Reading a minibinder's interface with TeaD

The target is TeaD, a TRAP-T-associated universal stress protein from Candidatus Avacidaminococcus intestinavium: MLNRILVSIDGSPLSFKALDFAMGLGKACGSEIMVLHVAVPFDLSKLHSYEMEKLDDDIYEKIKKKATSKEELTEDEKAKAEAGALEVAKKKATEAGYKTILFKEVIDNEPAKTIVKQASILMADAIVMGTSGLGLMSAALLGSVSGKVVSSAPCPVIIVR

The starting binder is a 66-residue minibinder: MEKEKIIELLKKLAQYNKPIFYISAPGVEVEVGSDGKIKLINFKADKKQLEKFIEIYKAILKMYKQ

Structure prediction before any mutation:
């Protein structure tokens, strides 16, 4: 029985596709969902400026376009997408009518280790995440974060692609 | 057997023509392609781990039937 689902997001289209999948699964099972965003601390002064732009939906359309054309994102585009990830997730949950959902942000250098730790703390029955994040991994089945989560998770991992 | 049940459930999922996903747990790794092909990557799970996998697949089937 899937009582608790952890969803890891980073602002990428695949991470939001994973959230949509998890909400569909959660509705079918009556699950509680925790949406986890692990923010990598590379420059804390930039975090405040990105918060002012977190409602800019144009960045996510740019990301979808570049993913389709296989263009790399700029560092600014990655930072904007990451900064707004939880706000987008909250909007998606509201639009889906999902009530038993929580949102958590953790600042850490090691996203995969944090995801596994949070899944253990939550006693998650499953982790749901995308195959890759904001940086595309050509031809790879799994990105670096998702590959590390798969290898060390305390529960089943569902990778959406 | 549990392996055969998982394959049977995966075949049912493939009938819904839904997005590709990959499911992993200790001792079990399975991929279902958009063409309905099933790829077993690792299948060394004990009985408890397989039961968790079966629960996951049943839940996904329930989601797709709605």
């Amino acid at each position: 029985m899937l009582n608790r689902i952890l969803v890891s997001i980073d602002g990428s289209p695949l991470s939001f596709k994973a959230l949509d999948f998890a909400m569909g699964l959660g509705k079918a099972c009556g699950s509680e969902i925790m949406v986890l965003h692990v923010a990598v601390p590379f420059d804390l002064s930039k975090l405040h400026s990105y918060e002012m732009e977190k409602l800019d939906d144009d960045i996510y359309e740019k990301i979808k376009k570049k993913a389709t054309s296989k263009e790399e994102l700029t560092e600014d585009e990655k930072a904007k997408a990451e900064a707004g990830a939880l706000e987008v997730a909250k909007k998606k949950a509201t639009e889906a009518g999902y009530k038993t959902i929580l949102f958590k942000e953790v600042i850490d250098n090691e996203p995969a280790k944090t995801i596994v730790k949070q899944a253990s703390i939550l006693m998650a029955d499953a982790i749901v995440m995308g195959t890759s994040g904001l940086g595309l991994m050509s031809a790879a089945l799994l990105g670096s974060v998702s590959g590390k989560v798969v290898s060390s998770a305390p529960c089943p991992v569902i990778i959406v692609r | 057997m549990e392996k055969e049940k998982i394959i049977e459930l995966l075949k049912k999922l493939a009938q819904y023509n839904k997005p590709i996903f990959y499911i992993s747990a200790p001792g079990v790794e399975v991929e279902v392609g958009s063409d309905g092909k099933i790829k077993l990557i690792n299948f060394k799970a004990d009985k408890k781990q397989l039961e968790k996998f079966i629960e996951i697949y049943k839940a996904i089937l329930k989601m797709y039937k709605q």

The site on the target includes helix residues F21, G24, L25, A28 and V150, the strand from V157 to R161, and loop residues M1, L2, L142 and P156. All structures here, and all gains, losses and ties, are computational estimates rather than measurements.

Each variant is compared with the working design, the best one at that point, initially the starting binder, which has no reliable placement on the target. Changes are always in the binder, and target residues are identified as such.

1. Q: True or false: I20E with Y64F strengthens predicted binding. A: False; it is essentially unchanged, and neither change is kept. E20, in the first strand, does form a backbone hydrogen bond with target R161, and F64, in the second helix, grazes target F21. These contacts bring no overall advantage.

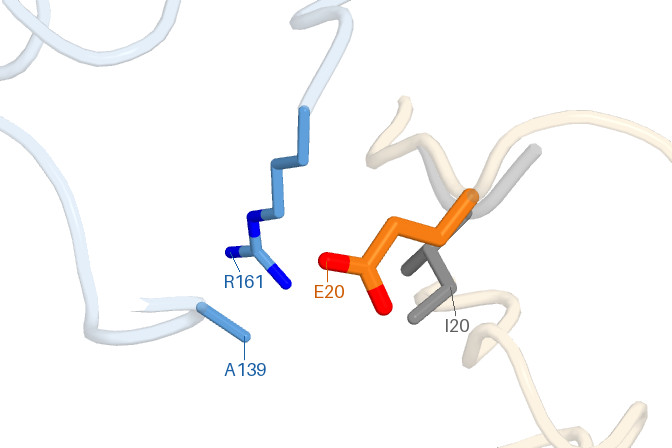
I20E near target A139 and R161, with the old side chain gray, the new one orange and target residues blue. In every panel, a dashed line is a polar contact in that particular model; only those that persist from model to model count as bonds in the text.

2. Q: What do E55D and M63Y do to predicted affinity? A: They raise it greatly, and both enter the working design. The binder now has a definite placement. On its second helix, D55 hydrogen-bonds to the backbone of target M1, and Y63 lies against target F21, G24 and L25. Glycine's lack of a side chain plausibly leaves room for a flat ring, though the two changes share the credit.

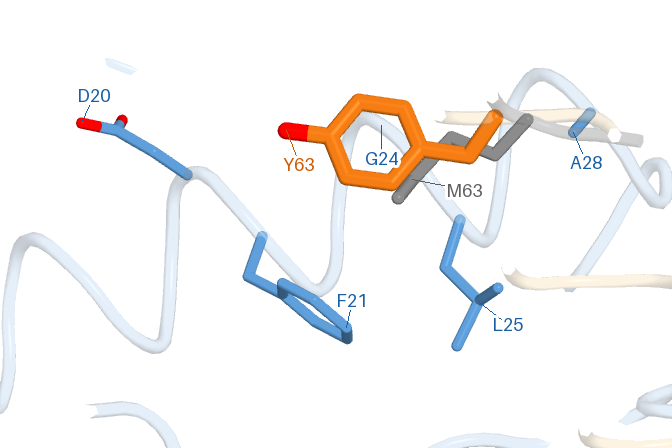
M63Y near target F21, G24 and L25.

3. Q: Do Y63M and Q66W disrupt the modelled association? A: Yes, severely. Y63 covered the target helix, while the terminal Q66 only brushed target A28; now the binder has no dependable position. Losing the ring is a likely cause, but the bulky tryptophan may contribute.

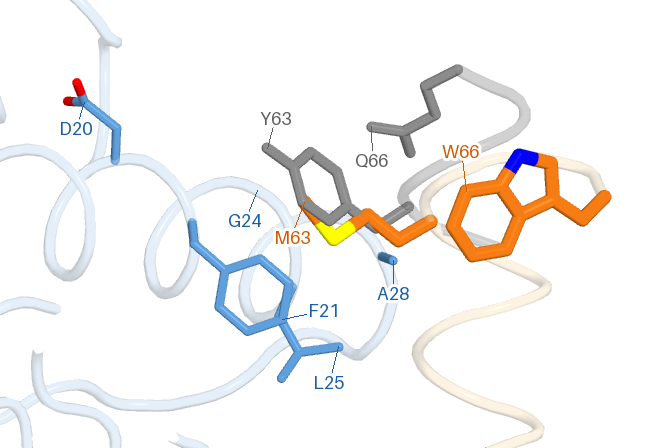
Y63M and Q66W near target F21, G24, L25 and A28.

4. Q: In short, what is the expected effect of K62L with Y64F? A: Binding is expected to diminish sharply. The second helix had K62 hydrogen-bonded to the backbone of target A28 and Y64 against target F21. Leucine's side chain cannot make that bond, which may help explain why the placement becomes uncertain.

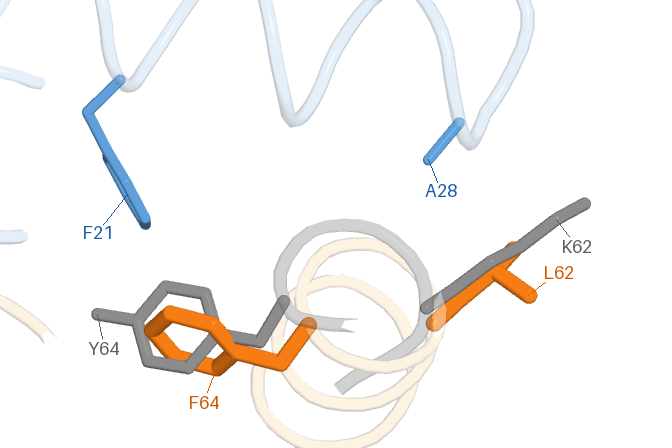
K62L and Y64F near target F21 and A28.

5. Q: What happens to binding if we go with I20V and D55E? A: It is predicted to get much weaker. I20 lay against target R161, backbone bonded to backbone, and D55 bonded to target M1. No convincing arrangement remains, and the old contacts don't explain why such mild changes cost so much.

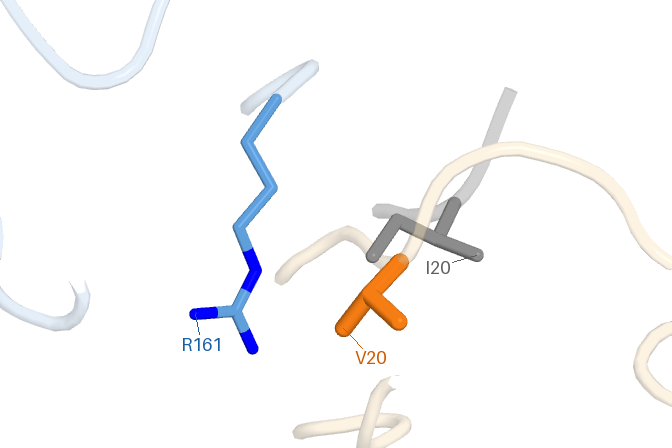
I20V near target R161.

6. Q: True or false: I23V with K62I strengthens predicted binding. A: False; it gets weaker. In the first strand, I23 rested on target I158, whereas the shorter valine only skims target P156, V157 and I158. I62 loses the hydrogen bond to target A28. Binder Y22 also leaves target L142 and V150, and binder P19 leaves target F21, suggesting a wider loosening.

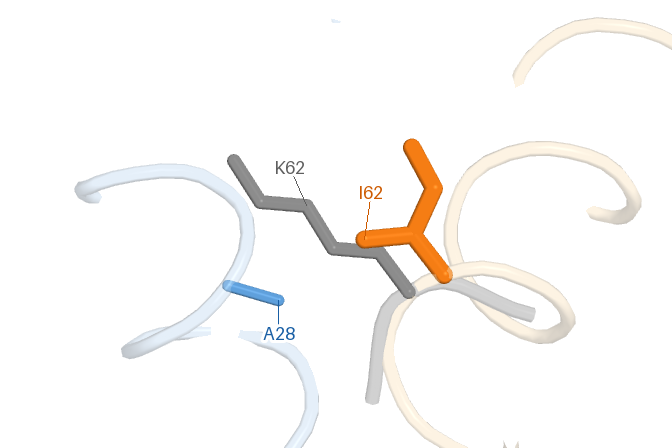
K62I near target A28.

7. Q: What do A25S and I56L do to predicted affinity? A: They lower it greatly. Position 25, in the first strand, still touches target P156. Position 56, in the second helix, keeps target P156 and I158 and adds target L2. The contacts don't account for the drop.

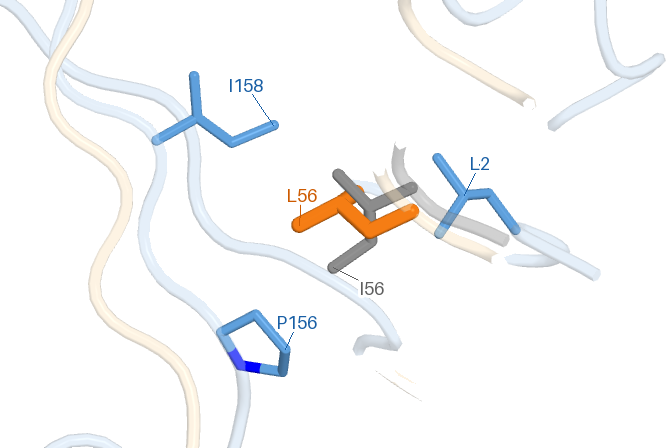
I56L near target L2, P156 and I158.

8. Q: Do A59F and Y63F disrupt the modelled association? A: Yes, badly, leaving no trustworthy placement. A59, on the second helix, nestled against target L2 and L25, where phenylalanine may be too big. F63 retains the ring that met target F21, G24 and L25 but lacks the hydroxyl. Either change could be responsible.

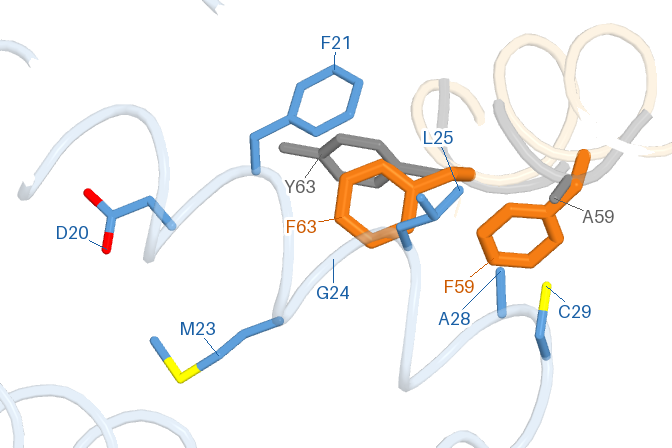
A59F and Y63F, with the variant overlaid on the earlier design's pose, near target F21, G24, L25 and A28.

9. Q: What effect on binding is expected from F21M with Y63H? A: A large decrease, with the binder's position unresolved. Binder F21, in the first strand, had only glancing contact with target F21, I158 and I159. Y63 was more firmly engaged, and histidine's smaller, more polar ring may cover the target helix poorly.

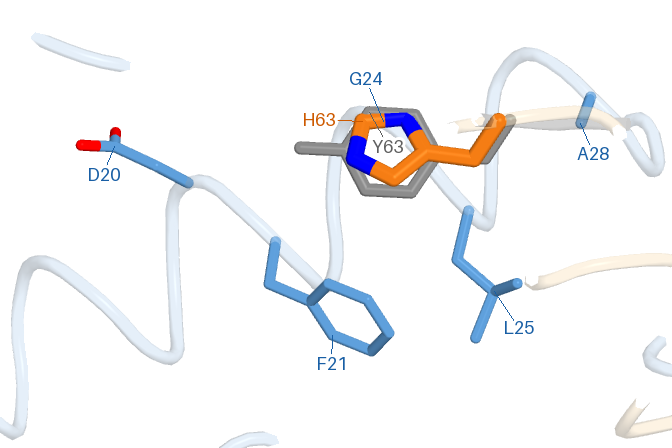
Y63H near target F21, G24 and L25.

10. Q: What happens with Y22F and K62F? A: Predicted binding gets weaker. F22, in the first strand, keeps its backbone bond with target I159 and its contact with target L142, but trades target L141 and V150 for L136. F62 touches target A28 without lysine's hydrogen bond, a possible cost. Binder F53 and I60 gain contacts, while P19 leaves target F21.

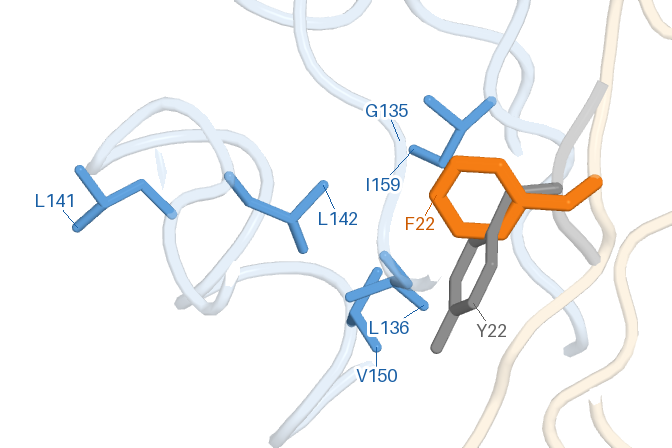
Y22F near target L136, L141, L142, V150 and I159.

11. Q: True or false: F21L with A25L strengthens predicted binding. A: True, and both are carried forward. Binder L21 settles against target F21 and V160, where phenylalanine made only light contacts, so leucine may fit this nonpolar surface better. Binder L25 touches target P156, as alanine did. Binder P19 gains target V160, although E31 loses its packing against target R161.

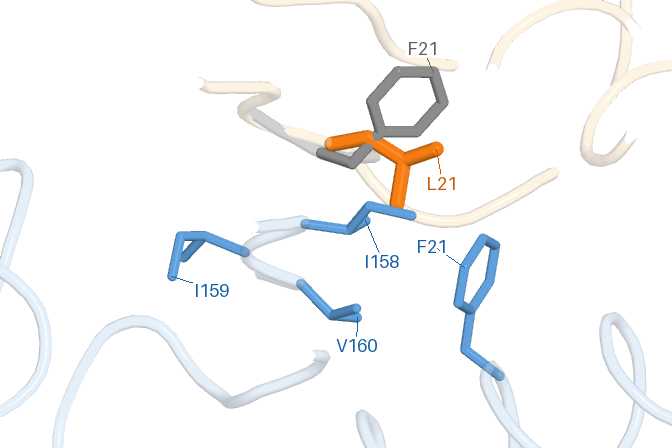
F21L near target F21, I158, I159 and V160.

12. Q: What do L21F and K62F do to predicted affinity? A: They lower it steeply. The restored phenylalanine gives up target F21 and V160 and merely brushes target I158 and I159, and binder P19 loses target V160 too. F62 again lacks the bond to target A28. Both losses probably matter.

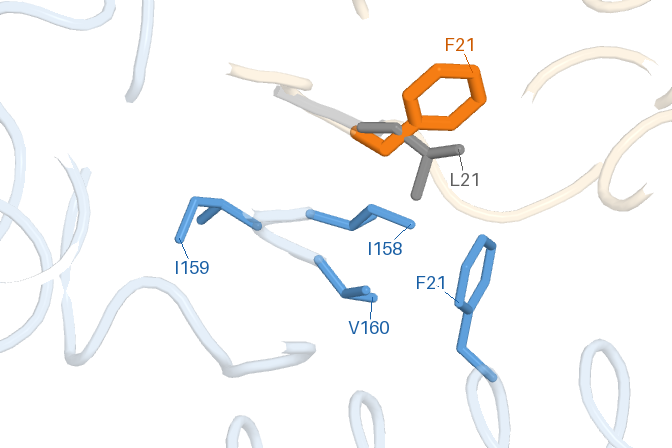
L21F near target F21, I158, I159 and V160.

13. Q: Do Y22F and D55E disrupt the modelled association? A: No, they promote it, and both join the working design. F22 preserves tyrosine's contacts with target L142, V150 and I159, nonpolar partners that suit a plain ring. D55 had come to touch target M1 only lightly; the longer E55 lies against it and bonds to its backbone. Binder K52 gains target P156, and I60 gains target F21. Both changes appeared in losing variants, so their effects seem to depend on context.

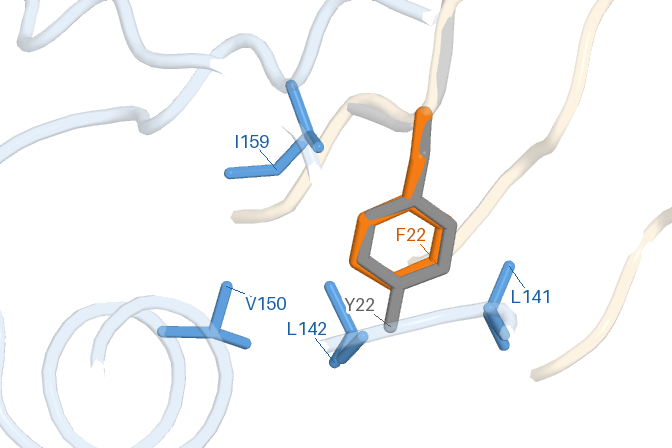
Y22F near target L142, V150 and I159.

14. Q: Briefly, what is the expected effect of K44G with I56T? A: Binding is expected to fall greatly, and the placement becomes unreliable. K44, in a loop, had no lasting target contact, whereas I56 sat against target L2 and P156. Smaller, polar threonine may suit that patch poorly, though glycine could also loosen the binder's fold.

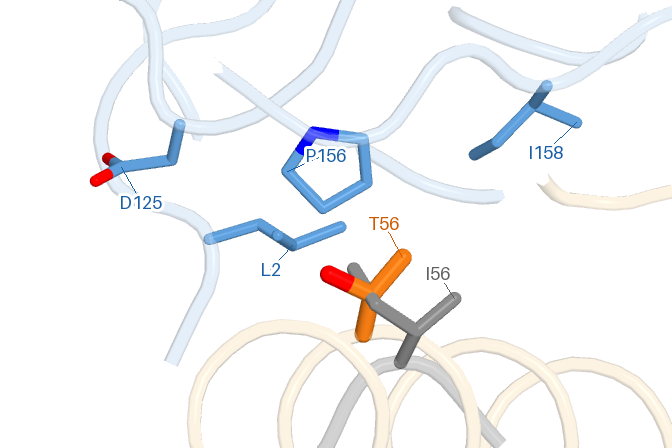
I56T near target L2, P156 and I158.

15. Q: What happens if we choose I20D and I23V? A: Predicted binding becomes far weaker, with no settled arrangement. I20 paired with target R161, and I23 grazed target V157. Aspartate might attract arginine, but it is a poor strand former and may upset the backbone pairing.

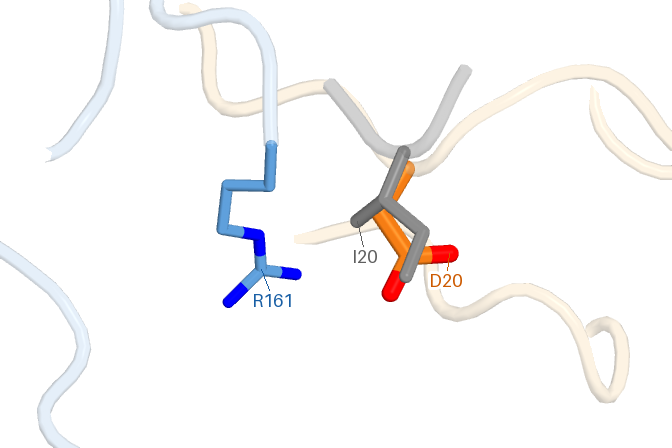
I20D near target R161.

16. Q: True or false: L25H with K62R strengthens predicted binding. A: False; it weakens markedly. H25 still meets target P156, but brings polarity to a nonpolar contact. R62 keeps the positive charge and touches target A28, yet loses the hydrogen bond, hinting that charge alone is insufficient. New contacts from binder I23 and I60 don't compensate.

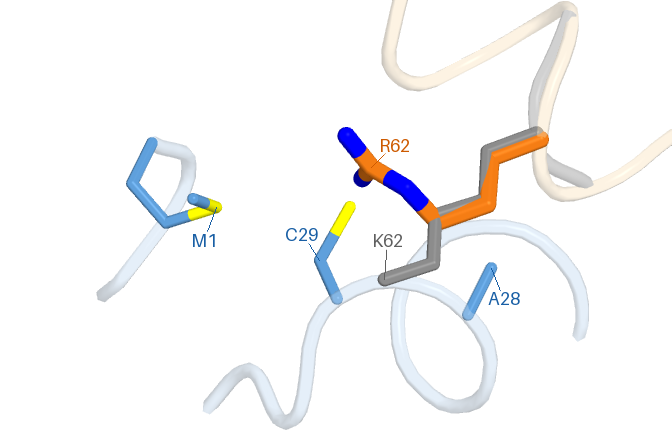
K62R near target M1, A28 and C29.

17. Q: What do Q15A and I56T do to predicted affinity? A: They lower it greatly. Position 15, in the first helix, has no persistent target contact either way. T56 keeps target P156 but exchanges target L2 for I158. Target R161 loses its backbone bond with binder I20 and its salt bridge with binder E31. Two large losses now share I56T, which implicates it without isolating it.

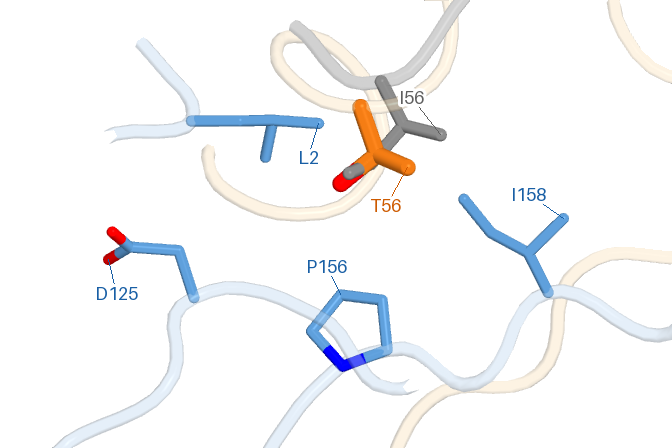
I56T near target L2, P156 and I158.

18. Q: Do P19E and K62L disrupt the modelled association? A: Yes, strongly. P19, just before the first strand, rested on target K17 and V160. E19 instead touches target F21 and takes over the backbone pairing with target R161 from binder I20, suggesting that the strand slips. Binder L21 leaves target F21, and L62 lacks the bond to target A28.

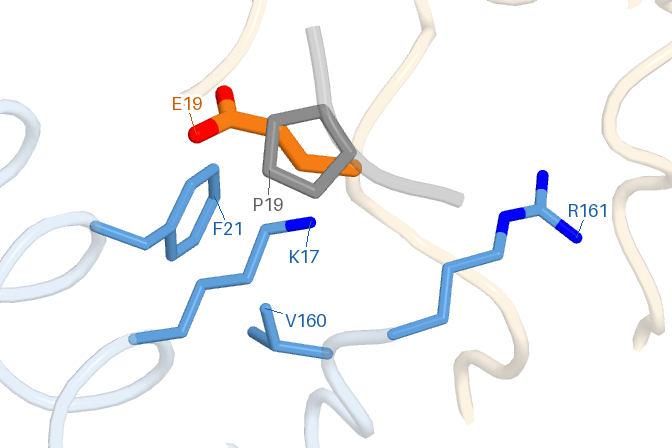
P19E near target K17, F21, V160 and R161.

19. Q: What is the expected effect of I20D with I56T? A: Binding is expected to diminish drastically, and the binder cannot be placed with confidence. The changes replace isoleucines that met target R161 and target L2 and P156, so both the strand and the helix may lose their hold.

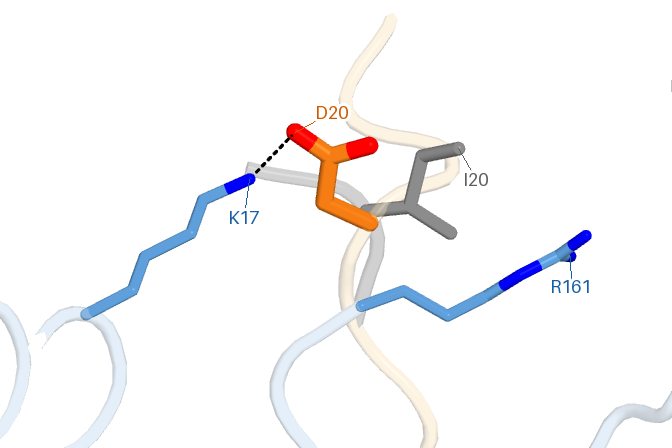
I20D near target K17 and R161.

The best design overall is variant 13, which has a well-defined modelled interface and is predicted to bind far better than the start. It carries F21L, Y22F, A25L and M63Y, with position 55 back at glutamate: MEKEKIIELLKKLAQYNKPILFISLPGVEVEVGSDGKIKLINFKADKKQLEKFIEIYKAILKYYKQ

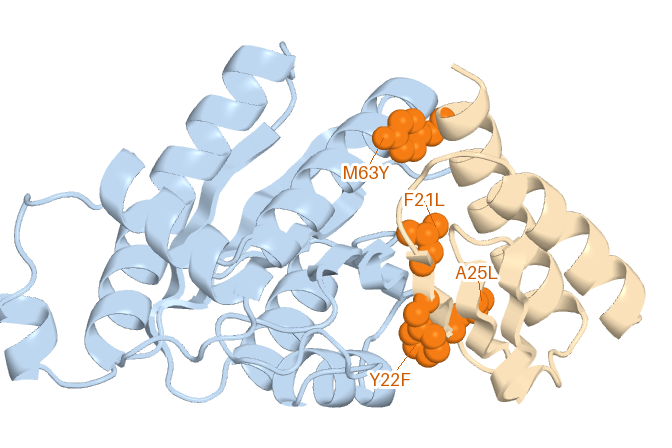
The final complex, with the target pale blue, the binder pale orange and side chains that differ from the start as orange spheres.

What does this target want? The predictions favor a binder strand paired with its own, through backbone bonds from binder I20, F22 and S24 to target R161, I159 and V157. Along that strand they favor nonpolar side chains: leucine at 21 against target F21 and V160, an aromatic ring at 22 against target L142 and V150, and leucine at 25 against target P156. Binder P19 precedes the strand, and E31 forms a salt bridge with target R161.

On the second helix, they favor an acidic residue at 55 reaching target M1, isoleucine at 56 and a small alanine at 59 beside target L2, lysine at 62 bonding to target A28, and tyrosine at 63 across target F21, G24 and L25.

They disfavor replacing P19, K62 or Y63, shortening I20 or I23, placing polar residues at 25 or 56, and adding bulk at 59. Every variant carries two changes, so these preferences remain inferences.